# Reading a binder interface: candidates against a cupin-domain protein

The target is an (S)-ureidoglycine aminohydrolase cupin domain-containing protein from Clonostachys. Cupin domains are compact barrels built from beta strands.

Target sequence: MPIEYKQGGFANQSAELPQVAPNVRAFMKDSLSSRSKVPLTAGYFRLEKDKKQSIVYEFDEVKCFIEGECTISDEVGTKVTVHAGDIVLFNNGTTATFQCESDSSALAFYCVQRSRM

The binder is a minibinder of 67 residues.

Starting design: EKIYNVTLRESEKIVMLVVYDDDDDDDDVTQYPVPPGPNLRIEDNGDGTATVYLRTKGKIRRFRARV

In silico complex, binder last:
């Protein structure tokens, strides 16, 4: 199975990530996905200062933060502030709430165990 | 009962439902990436709203949405 390559991923694409919904300052795009029945999907997520964003995870996901900072909390009261270089695992079944307080956006690479959109 | 904005993106293998309220700055935006099929049902109420039923791993969630 060949290598699939995406040049200039976060550096060239972060400003062009689509909004998840109108008037919502959360942005994401799936970039690459493996061909397995239960695939890995990689992409980029950008969050600007706005309302809190919650994601209800039906799949395991890892995020690695590239730029900025945000606060992440879960349904059992865990709360962390993440910065560039930090890695967070979102276990299947987690509800995670994100909030960016910074004027600069928070940017992350993610890899998630689901089909690409 | 609160009435939400709902945005839906679909492919053959995944559905992304986003539930939010443009008129409530304090309410969270919630993203539901779910497998397609019977997990999502939308019924038109005939009054400018629709009812969205969403099944997420043993939970059934219900939202009233602006059409």
């Amino acid at each position: 199975m060949p290598i699939e390559y995406k040049q200039g991923g976060f550096a060239n694409q972060s400003a062009e990530l689509p909004q998840v919904a109108p008037n919502v300052r959360a942005f994401m795009k799936d970039s690459l996905s493996s061909r397995s029945k239960v695939p890995l999907t990689a992409g980029y997520f950008r969050l600007e200062k706005d309302k809190k964003q919650s994601i209800v995870y039906e799949f395991d996901e890892v995020k690695c933060f590239i730029e900025g900072e945000c606060t992440i909390s879960d349904e059992v009261g865990t709360k962390v502030t993440v910065h560039a270089g930090d890695i967070v695992l979102f276990n299947n079944g987690t509800t995670a709430t994100f909030q960016c307080e910074s004027d600069s956006s928070a940017l992350a690479f993610y890899c998630v165990q689901r089909s690409r959109m | 009962e609160k009435i939400y904005n709902v945005t839906l993106r679909e492919s053959e293998k995944i559905v992304m439902l986003v539930v939010y309220d443009d008129d409530d700055d304090d309410d969270d935006v919630t993203q539901y990436p779910v497998p397609p099929g019977p997990n999502l049902r939308i019924e038109d109420n005939g009054d400018g709203t629709a009812t969205v039923y969403l099944r997420t791993k043993g939970k059934i969630r219900r939202f009233r949405a602006r059409v």

Every structure and every effect described here is computed, from predicted complexes judged at the binding interface; nothing has been measured.

How does the starting design sit? Its third strand runs along a target strand, with V29 and Q31 pairing backbone to backbone with target K52, S54 and V56. Beside it, binder strands 1 and 2 present T7, I14, M16, V18 and Y20 to a largely nonpolar surface that includes target V20, A21, V24, F59 and M117. A run of aspartates, D21 to D28, forms a loop near target K51 and K52, which carry the opposite charge. P33 sits towards the end of strand 3, against target I55.

This design is the first template. Each candidate below changes the current template, and a candidate replaces it only if the calculation ranks it higher. Try to predict each answer before reading on.

## 1. D27F + T56N

What happens when D27, in the acidic loop, becomes phenylalanine and T56, on strand 5, becomes asparagine?

Predicted affinity is lower, so the template stays. F27 only grazes target K51, just as D27 did, while N56 gains a hydrogen bond to target E58. Nearby, V29 loses its contact with K51. One plausible reason is that phenylalanine gives up a negative charge near target lysines, but the two mutations are not separated.

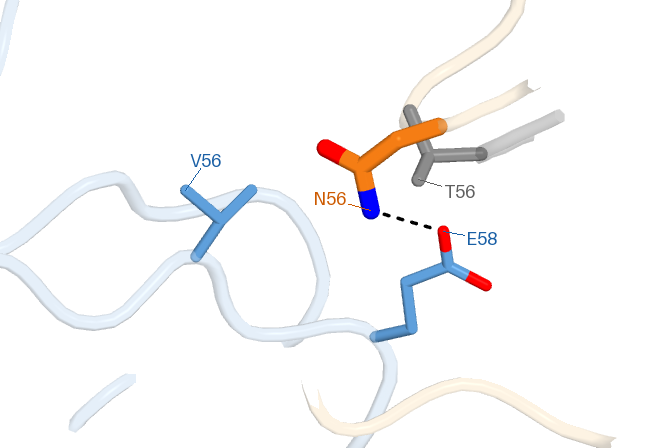
Close-up of T56N near target V56 and E58, with the old side chain gray, the new one orange and the target's residues blue. In every panel, a dashed line is a polar contact in that particular model; a bond that most other predictions lack is treated as absent in the text.

## 2. D24R

D24 lies in the same acidic loop. What if its charge is reversed?

The calculation disfavors it, and the template is kept. The backbone of D24 hydrogen-bonds to target K51; R24 merely brushes that lysine. New contacts from M16 to target M28 and from K57 to target N92 do not make up the difference. The likely reason is charge: arginine and lysine repel each other.

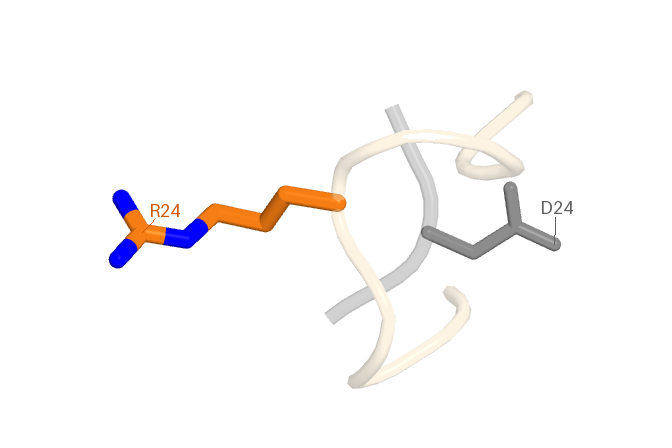
Close-up of D24R, with no target residue close enough to be drawn.

## 3. P33Q

What does glutamine do in place of the proline on strand 3?

P33Q is predicted to be advantageous and becomes the new template. P33 touches target I55, whereas Q33 hydrogen-bonds to target R114. Elsewhere, I14 reaches target S115, M16 reaches V20, and the backbone of D27 bonds to K51, although Q31 gives up contacts with V20 and I55. Either the new polar contact or the removal of a rigid proline from a strand could explain the gain; this candidate alone cannot say which.

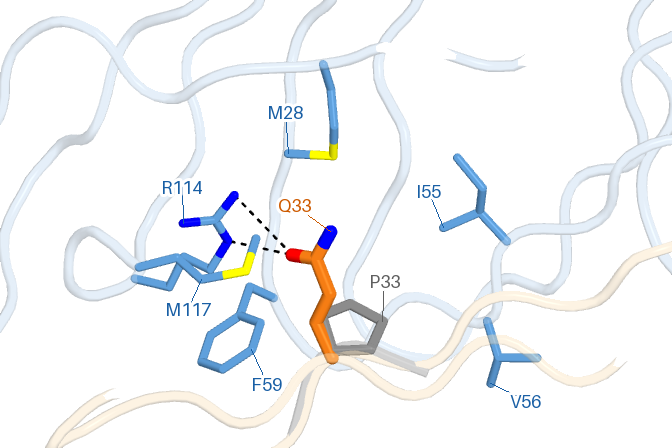
Close-up of P33Q, with target M28, I55, V56, F59, R114 and M117 drawn.

## 4. D28Y + V29I

At the end of the acidic loop, D28 becomes tyrosine, and its strand 3 neighbor V29 becomes isoleucine. Is the pair an improvement?

Predicted affinity is essentially unchanged, and the template stays. Y28 keeps the contact with target K52 and extends to T97. I29 reproduces everything V29 did: contacts with target V24, K51 and Q53, and backbone pairing with K52 and S54. Against that, D27 loses its backbone bond to K51 and P35 its contact with F59. Gains and losses may simply balance.

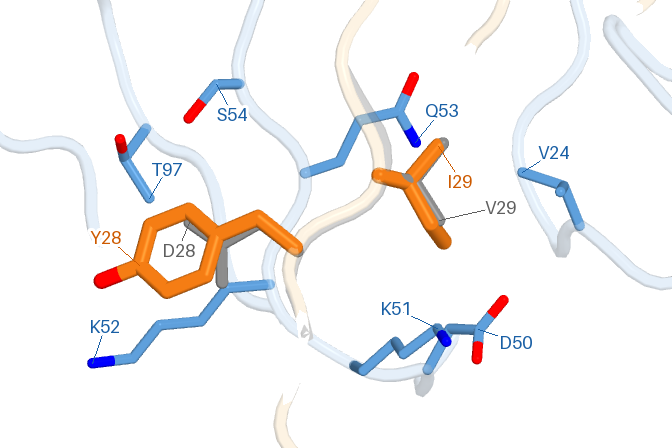
Close-up of V29I and D28Y, with target V24, D50, K51, K52, Q53, S54 and T97 drawn.

## 5. R9I + K57L

Two basic residues, R9 on strand 1 and K57 in a loop, become nonpolar. Does the interface suffer?

The pair is predicted to be tolerated, without displacing the template. R9 loses its side-chain hydrogen bond to the backbone of target Q19, and I9 only skims V20. L57 gives up K57's contacts with target N92 but gains V56 and G93, and its backbone still bonds to E58. New nonpolar contact perhaps offsets the lost polar contact.

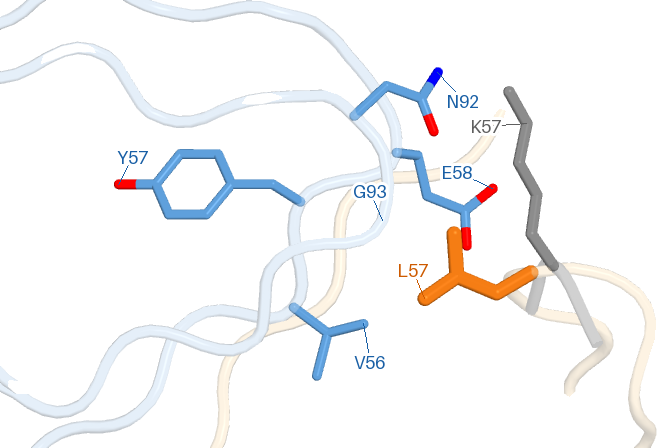
Close-up of K57L, with target V56, Y57, E58, N92 and G93 drawn.

## 6. T7V + V29I

V29I returns, now with T7V on strand 1. Does the new partner matter?

The calculation sees no real difference, so the template remains. V7 still rests on target A21 but leaves P22, while Y20 picks up a side-chain hydrogen bond to P22's backbone. I29 again keeps all of V29's contacts. Valine and isoleucine are both nonpolar and differ little in size, which fits the flat result.

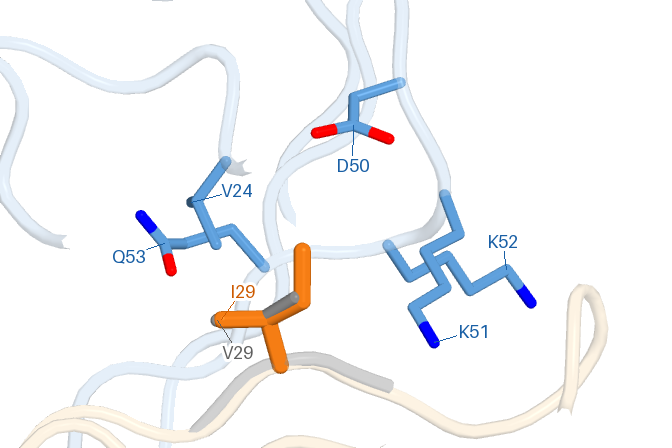
Close-up of V29I, with target V24, D50, K51, K52 and Q53 drawn.

## 7. D25N + Q31R

D25 in the acidic loop loses its charge, and Q31 in the middle of strand 3 gains one. What is the net effect?

Predicted affinity stays level, and so does the template. N25 loses D25's faint touch on target K51. R31 looks impressive: it reaches target V20, M28 and I55, hydrogen-bonds to Q53 and keeps the backbone pairing with S54 and V56. But it also lies near target K63, another positive charge, and T7, I14 and M16 each lose a contact. Repulsion from K63 may cancel part of the gain.

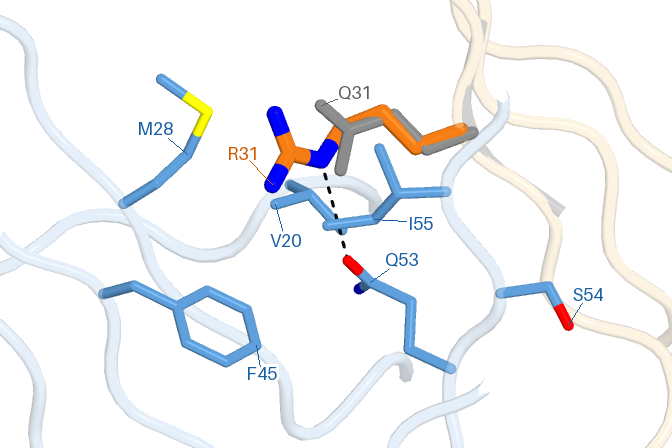
Close-up of Q31R, with target V20, M28, F45, Q53, S54 and I55 drawn.

## 8. S11L + Y32H

Strand 1 receives a larger, nonpolar residue at S11, and strand 3 exchanges the aromatic Y32 for histidine. Can the interface absorb both?

The pair is strongly disfavored, and the template is retained. In the template, S11 touches target M117 and Y32 touches V56. With both mutations, the prediction no longer places the binder reliably, so there are no trustworthy new contacts to interpret. Which mutation is responsible remains open.

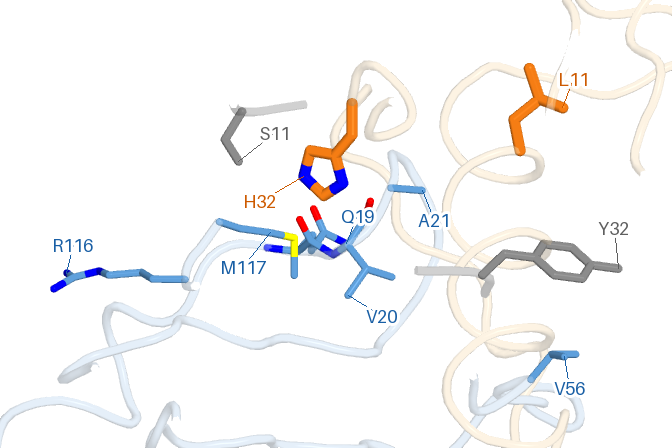
Close-up of Y32H and S11L, laid onto the earlier design's pose, with target Q19, V20, A21, V56, R116 and M117 drawn.

## 9. Q33L

Q33 hydrogen-bonds to target R114. What if leucine, which cannot, takes its place?

Q33L is predicted to be tolerated, though it earns no promotion. The bond to R114 goes, leaving only light touches on target V56, E58, F59, R114 and M117. Q31 regains I55, while D27 loses its backbone bond to K51. Since leucine holds level without the polar contact, the earlier gain at this position may owe more to losing proline than to gaining that bond.

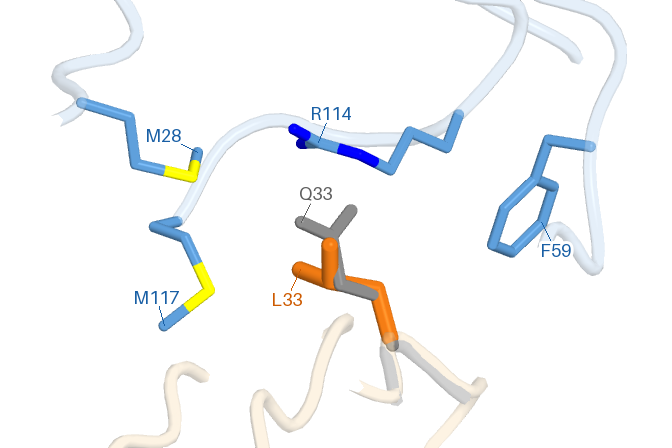
Close-up of Q33L, with target M28, F59, R114 and M117 drawn.

## 10. T7E

Can T7, on strand 1, carry a negative charge?

Yes, as far as the calculation can tell: predicted affinity barely moves, and the template stands. E7 touches target A21 and P22 as T7 did, and R9 gains a contact with V20. Neither target residue is charged, so the new charge meets no obvious partner or opponent there.

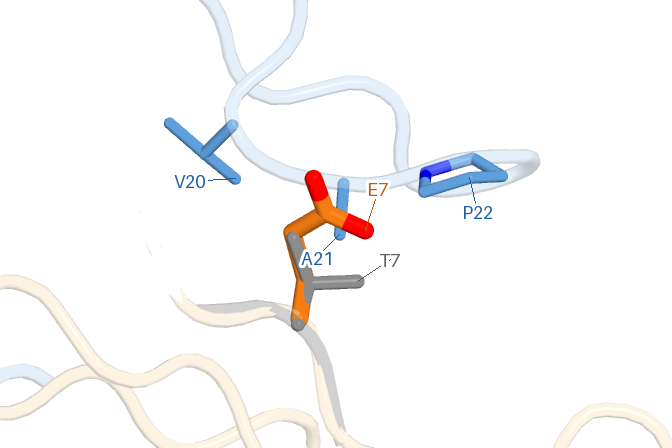
Close-up of T7E, with target V20, A21 and P22 drawn.

## 11. R9K + D24N

R9 keeps its charge as lysine, while D24 becomes neutral asparagine. Does the loop notice?

The result is neutral, and the template is unchanged. K9 keeps the side-chain hydrogen bond to the backbone of target Q19. N24 loses the backbone bond to K51, as does D27. Compare D24R, which lost the same D24 bond and fared worse: a neutral side chain seems easier to accommodate beside a lysine than a positive one.

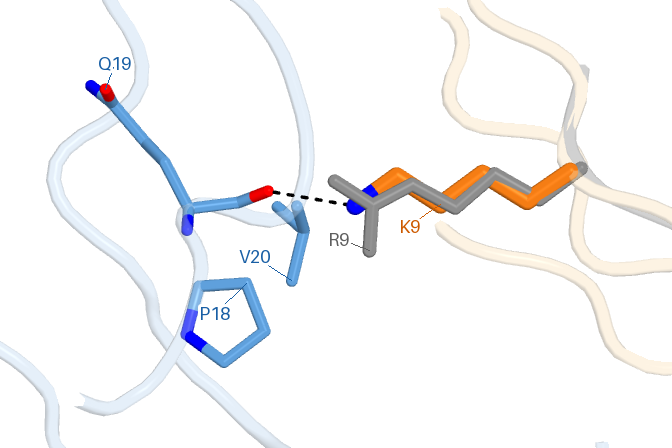
Close-up of R9K, with target P18, Q19 and V20 drawn.

## 12. K13R + D21E

Both mutations, one in each of two loops, preserve charge. Are they interchangeable with the originals?

No: the pair is predicted to be damaging, and the template holds. R13 still touches target S115, but E21 loses the backbone bond that D21 makes to K51. D22's bond to target N23, D24's backbone bond to K51 and I14's contact with S115 also vanish. Glutamate's greater length may disturb the loop, though the mutations were tested only together.

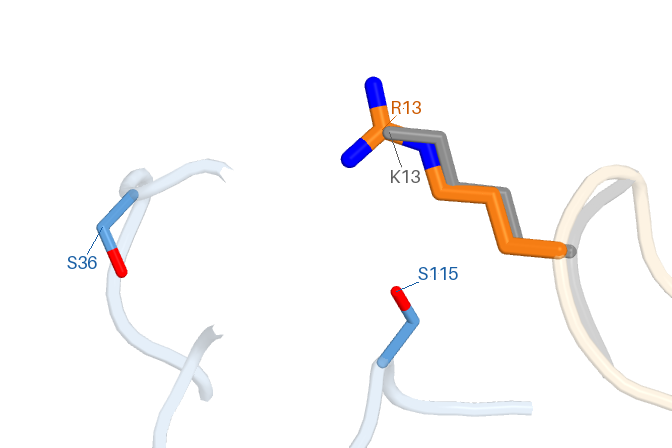
Close-up of K13R, with target S36 and S115 drawn.

## 13. R9Y

What does an aromatic residue do at R9?

It changes little: predicted affinity is about the same, and the template stays. Y9 swaps the hydrogen bond to target Q19's backbone for one to V20's backbone, and also rests against V20. D27 loses its backbone bond to K51. Tyrosine can offer both polar and nonpolar contact, which may be why it substitutes well.

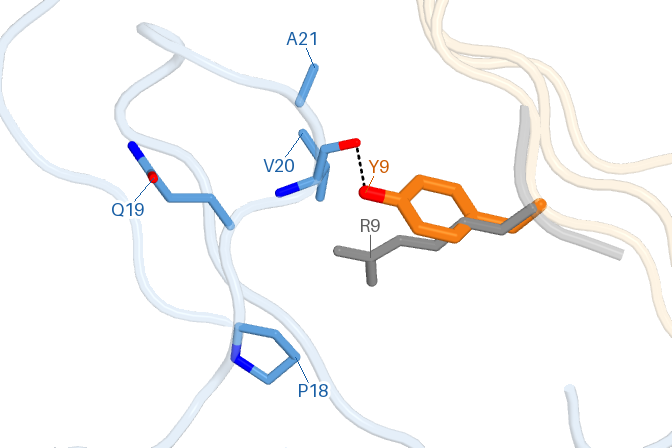
Close-up of R9Y, with target P18, Q19, V20 and A21 drawn.

## 14. I14L + Q33E

I14 on strand 2 changes shape, and Q33 gains a negative charge facing target R114. Does opposite charge pay off?

Not visibly: the calculation rates the pair level with the template, which is kept. E33 forms a salt bridge with R114 in place of the hydrogen bond. L14 keeps target F59, R114 and M117 but loses S115, and M16 and D27 also lose contacts. Leucine matches isoleucine in size and polarity, which fits its acceptance here.

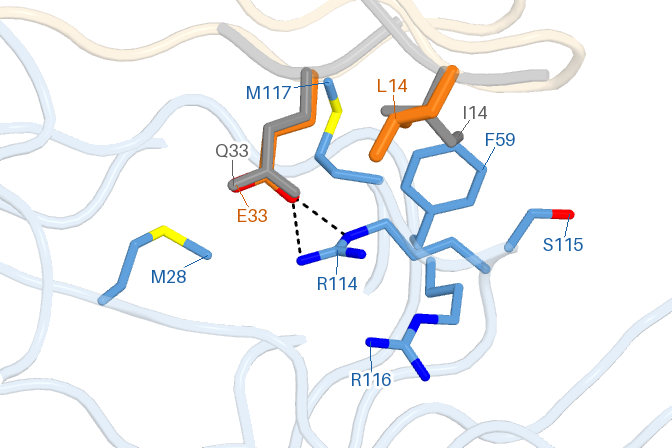
Close-up of I14L and Q33E, with target M28, F59, R114, S115, R116 and M117 drawn.

## 15. V18A + Q33D

Here another acid is placed at Q33, together with a smaller residue at V18 on strand 2. Does this pair behave like the last?

Far from it: predicted affinity is much lower, and the template stays. D33 does form a salt bridge with target R114. A18, however, keeps V20 but loses A21, and D22, D24 and D27 all lose their bonds to the target. Alanine's smaller nonpolar surface is a likely contributor, but Q33D cannot be cleared of blame.

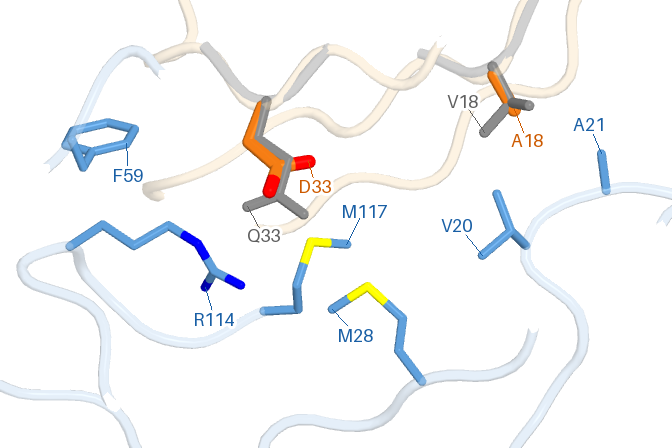
Close-up of Q33D and V18A, with target V20, A21, M28, F59, R114 and M117 drawn.

## 16. S11N + I60T

S11 becomes a longer polar residue, and I60, on strand 6, becomes threonine. What follows?

The calculation favors the pair, which becomes the new template. S11 touches target M117; N11 instead hydrogen-bonds through its side chain to the backbone of R116. Position 60 meets no target residue before or after. R9 gains M117, M16 gains M28 and Q33 pairs by backbone with V56, while T7, I14 and M16 each drop a contact. The polar bond at N11 is a reasonable explanation, but I60T's share is unknown.

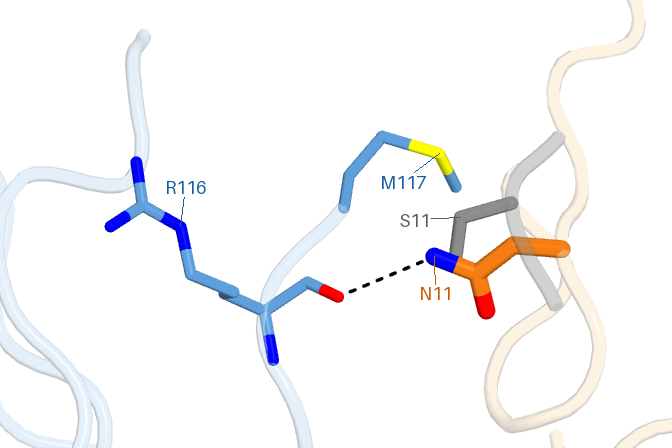
Close-up of S11N, with target R116 and M117 drawn.

## 17. D27Q + V34L

D27 becomes neutral but stays polar, and V34, on strand 3, grows slightly. Better or worse?

Predicted affinity is higher, and this candidate becomes the template. D27 only grazes target K52, whereas Q27's side chain hydrogen-bonds to the backbone of N23. L34 keeps V34's contact with E58, and neighboring Q33 gains F59. The new polar contact may well help, though the pair does not reveal how much each mutation contributes.

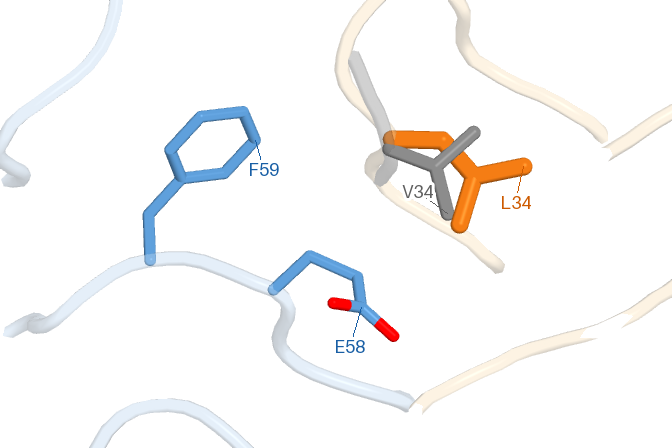
Close-up of V34L, with target E58 and F59 drawn.

## 18. I14A

How much does the bulk of I14 matter?

Enough that trimming it is predicted to be damaging, so the template stays. A14 keeps target M117 but loses F59 and R114. D21 and D24 gain backbone bonds to K51, and D28 touches K52, yet Q27 loses its bond to N23. As a lone mutation, this is clear evidence for side-chain size: alanine is too small to replace isoleucine's nonpolar contact.

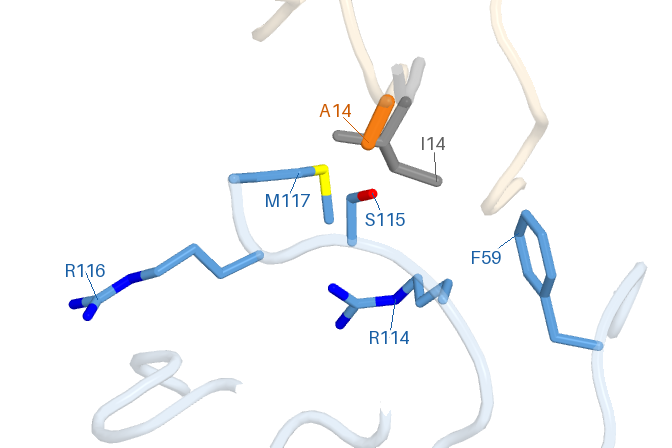
Close-up of I14A, with target F59, R114, S115, R116 and M117 drawn.

## 19. V18P + L34Y

V18 becomes proline within strand 2, and L34 becomes tyrosine on strand 3. Does the fold still present its interface?

Apparently not: the pair is severely disfavored, and the template survives. V18 contacts target V20 and A21, and L34 contacts E58, but the prediction finds no dependable placement for the variant. Proline's rigidity suits few strand positions and is a plausible cause, although L34Y was not tested alone.

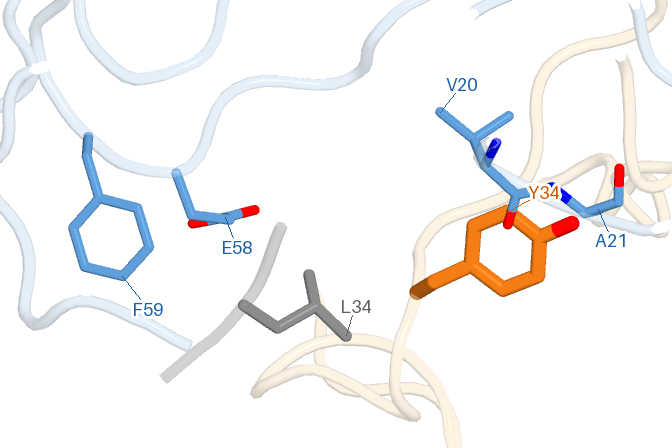
Close-up of L34Y, laid onto the earlier design's pose, with target V20, A21, E58 and F59 drawn.

## The resulting design

The best design is the template from candidate 17, carrying P33Q, S11N, I60T, D27Q and V34L. Its predicted affinity is far higher than the starting design's, and its predicted interface is confident.

Final design: EKIYNVTLRENEKIVMLVVYDDDDDDQDVTQYQLPPGPNLRIEDNGDGTATVYLRTKGKTRRFRARV

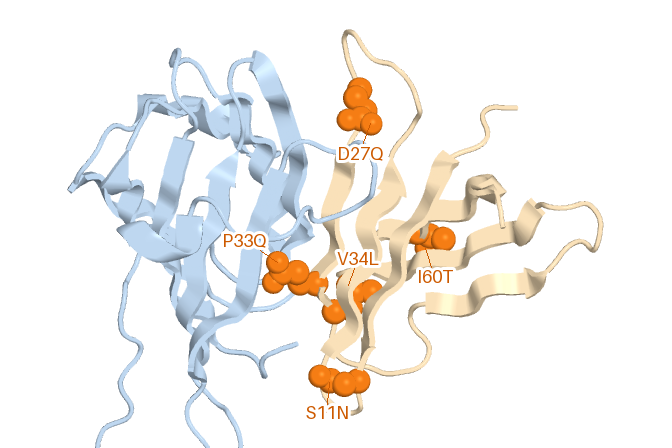
The whole final complex, with the target pale blue, the binder pale orange and the side chains that differ from the start as orange spheres.

## What this target wants from a binder

The predictions favor a binder whose strand 3 pairs by backbone with the target strand around S54 and V56. Within it, V29 can be valine or isoleucine. Position 33 does better without proline: glutamine and leucine rank alike, and glutamate is accepted alongside I14L, so a partner for target R114 seems optional. Aspartate there remains doubtful.

Strand 2 needs nonpolar bulk. I14 should stay large, since alanine costs predicted affinity while leucine appears acceptable. V18 is best left alone: alanine and proline both appear in heavily disfavored pairs, though neither was isolated.

On strand 1, positions 7 and 9 are forgiving. Position 11 suits asparagine, which can bond to the target's backbone; leucine is suspect, but was tried only with Y32H.

Near target K51 and K52, keep the loop acidic or neutral and avoid adding positive charge, as D24R shows. Glutamine at position 27 looks useful, while phenylalanine there and glutamate at position 21 both belong to losing pairs. The broader lesson is to preserve nonpolar bulk and strand pairing first, then add polar side chains where they can reach the target, remembering that an extra contact does not always raise predicted affinity.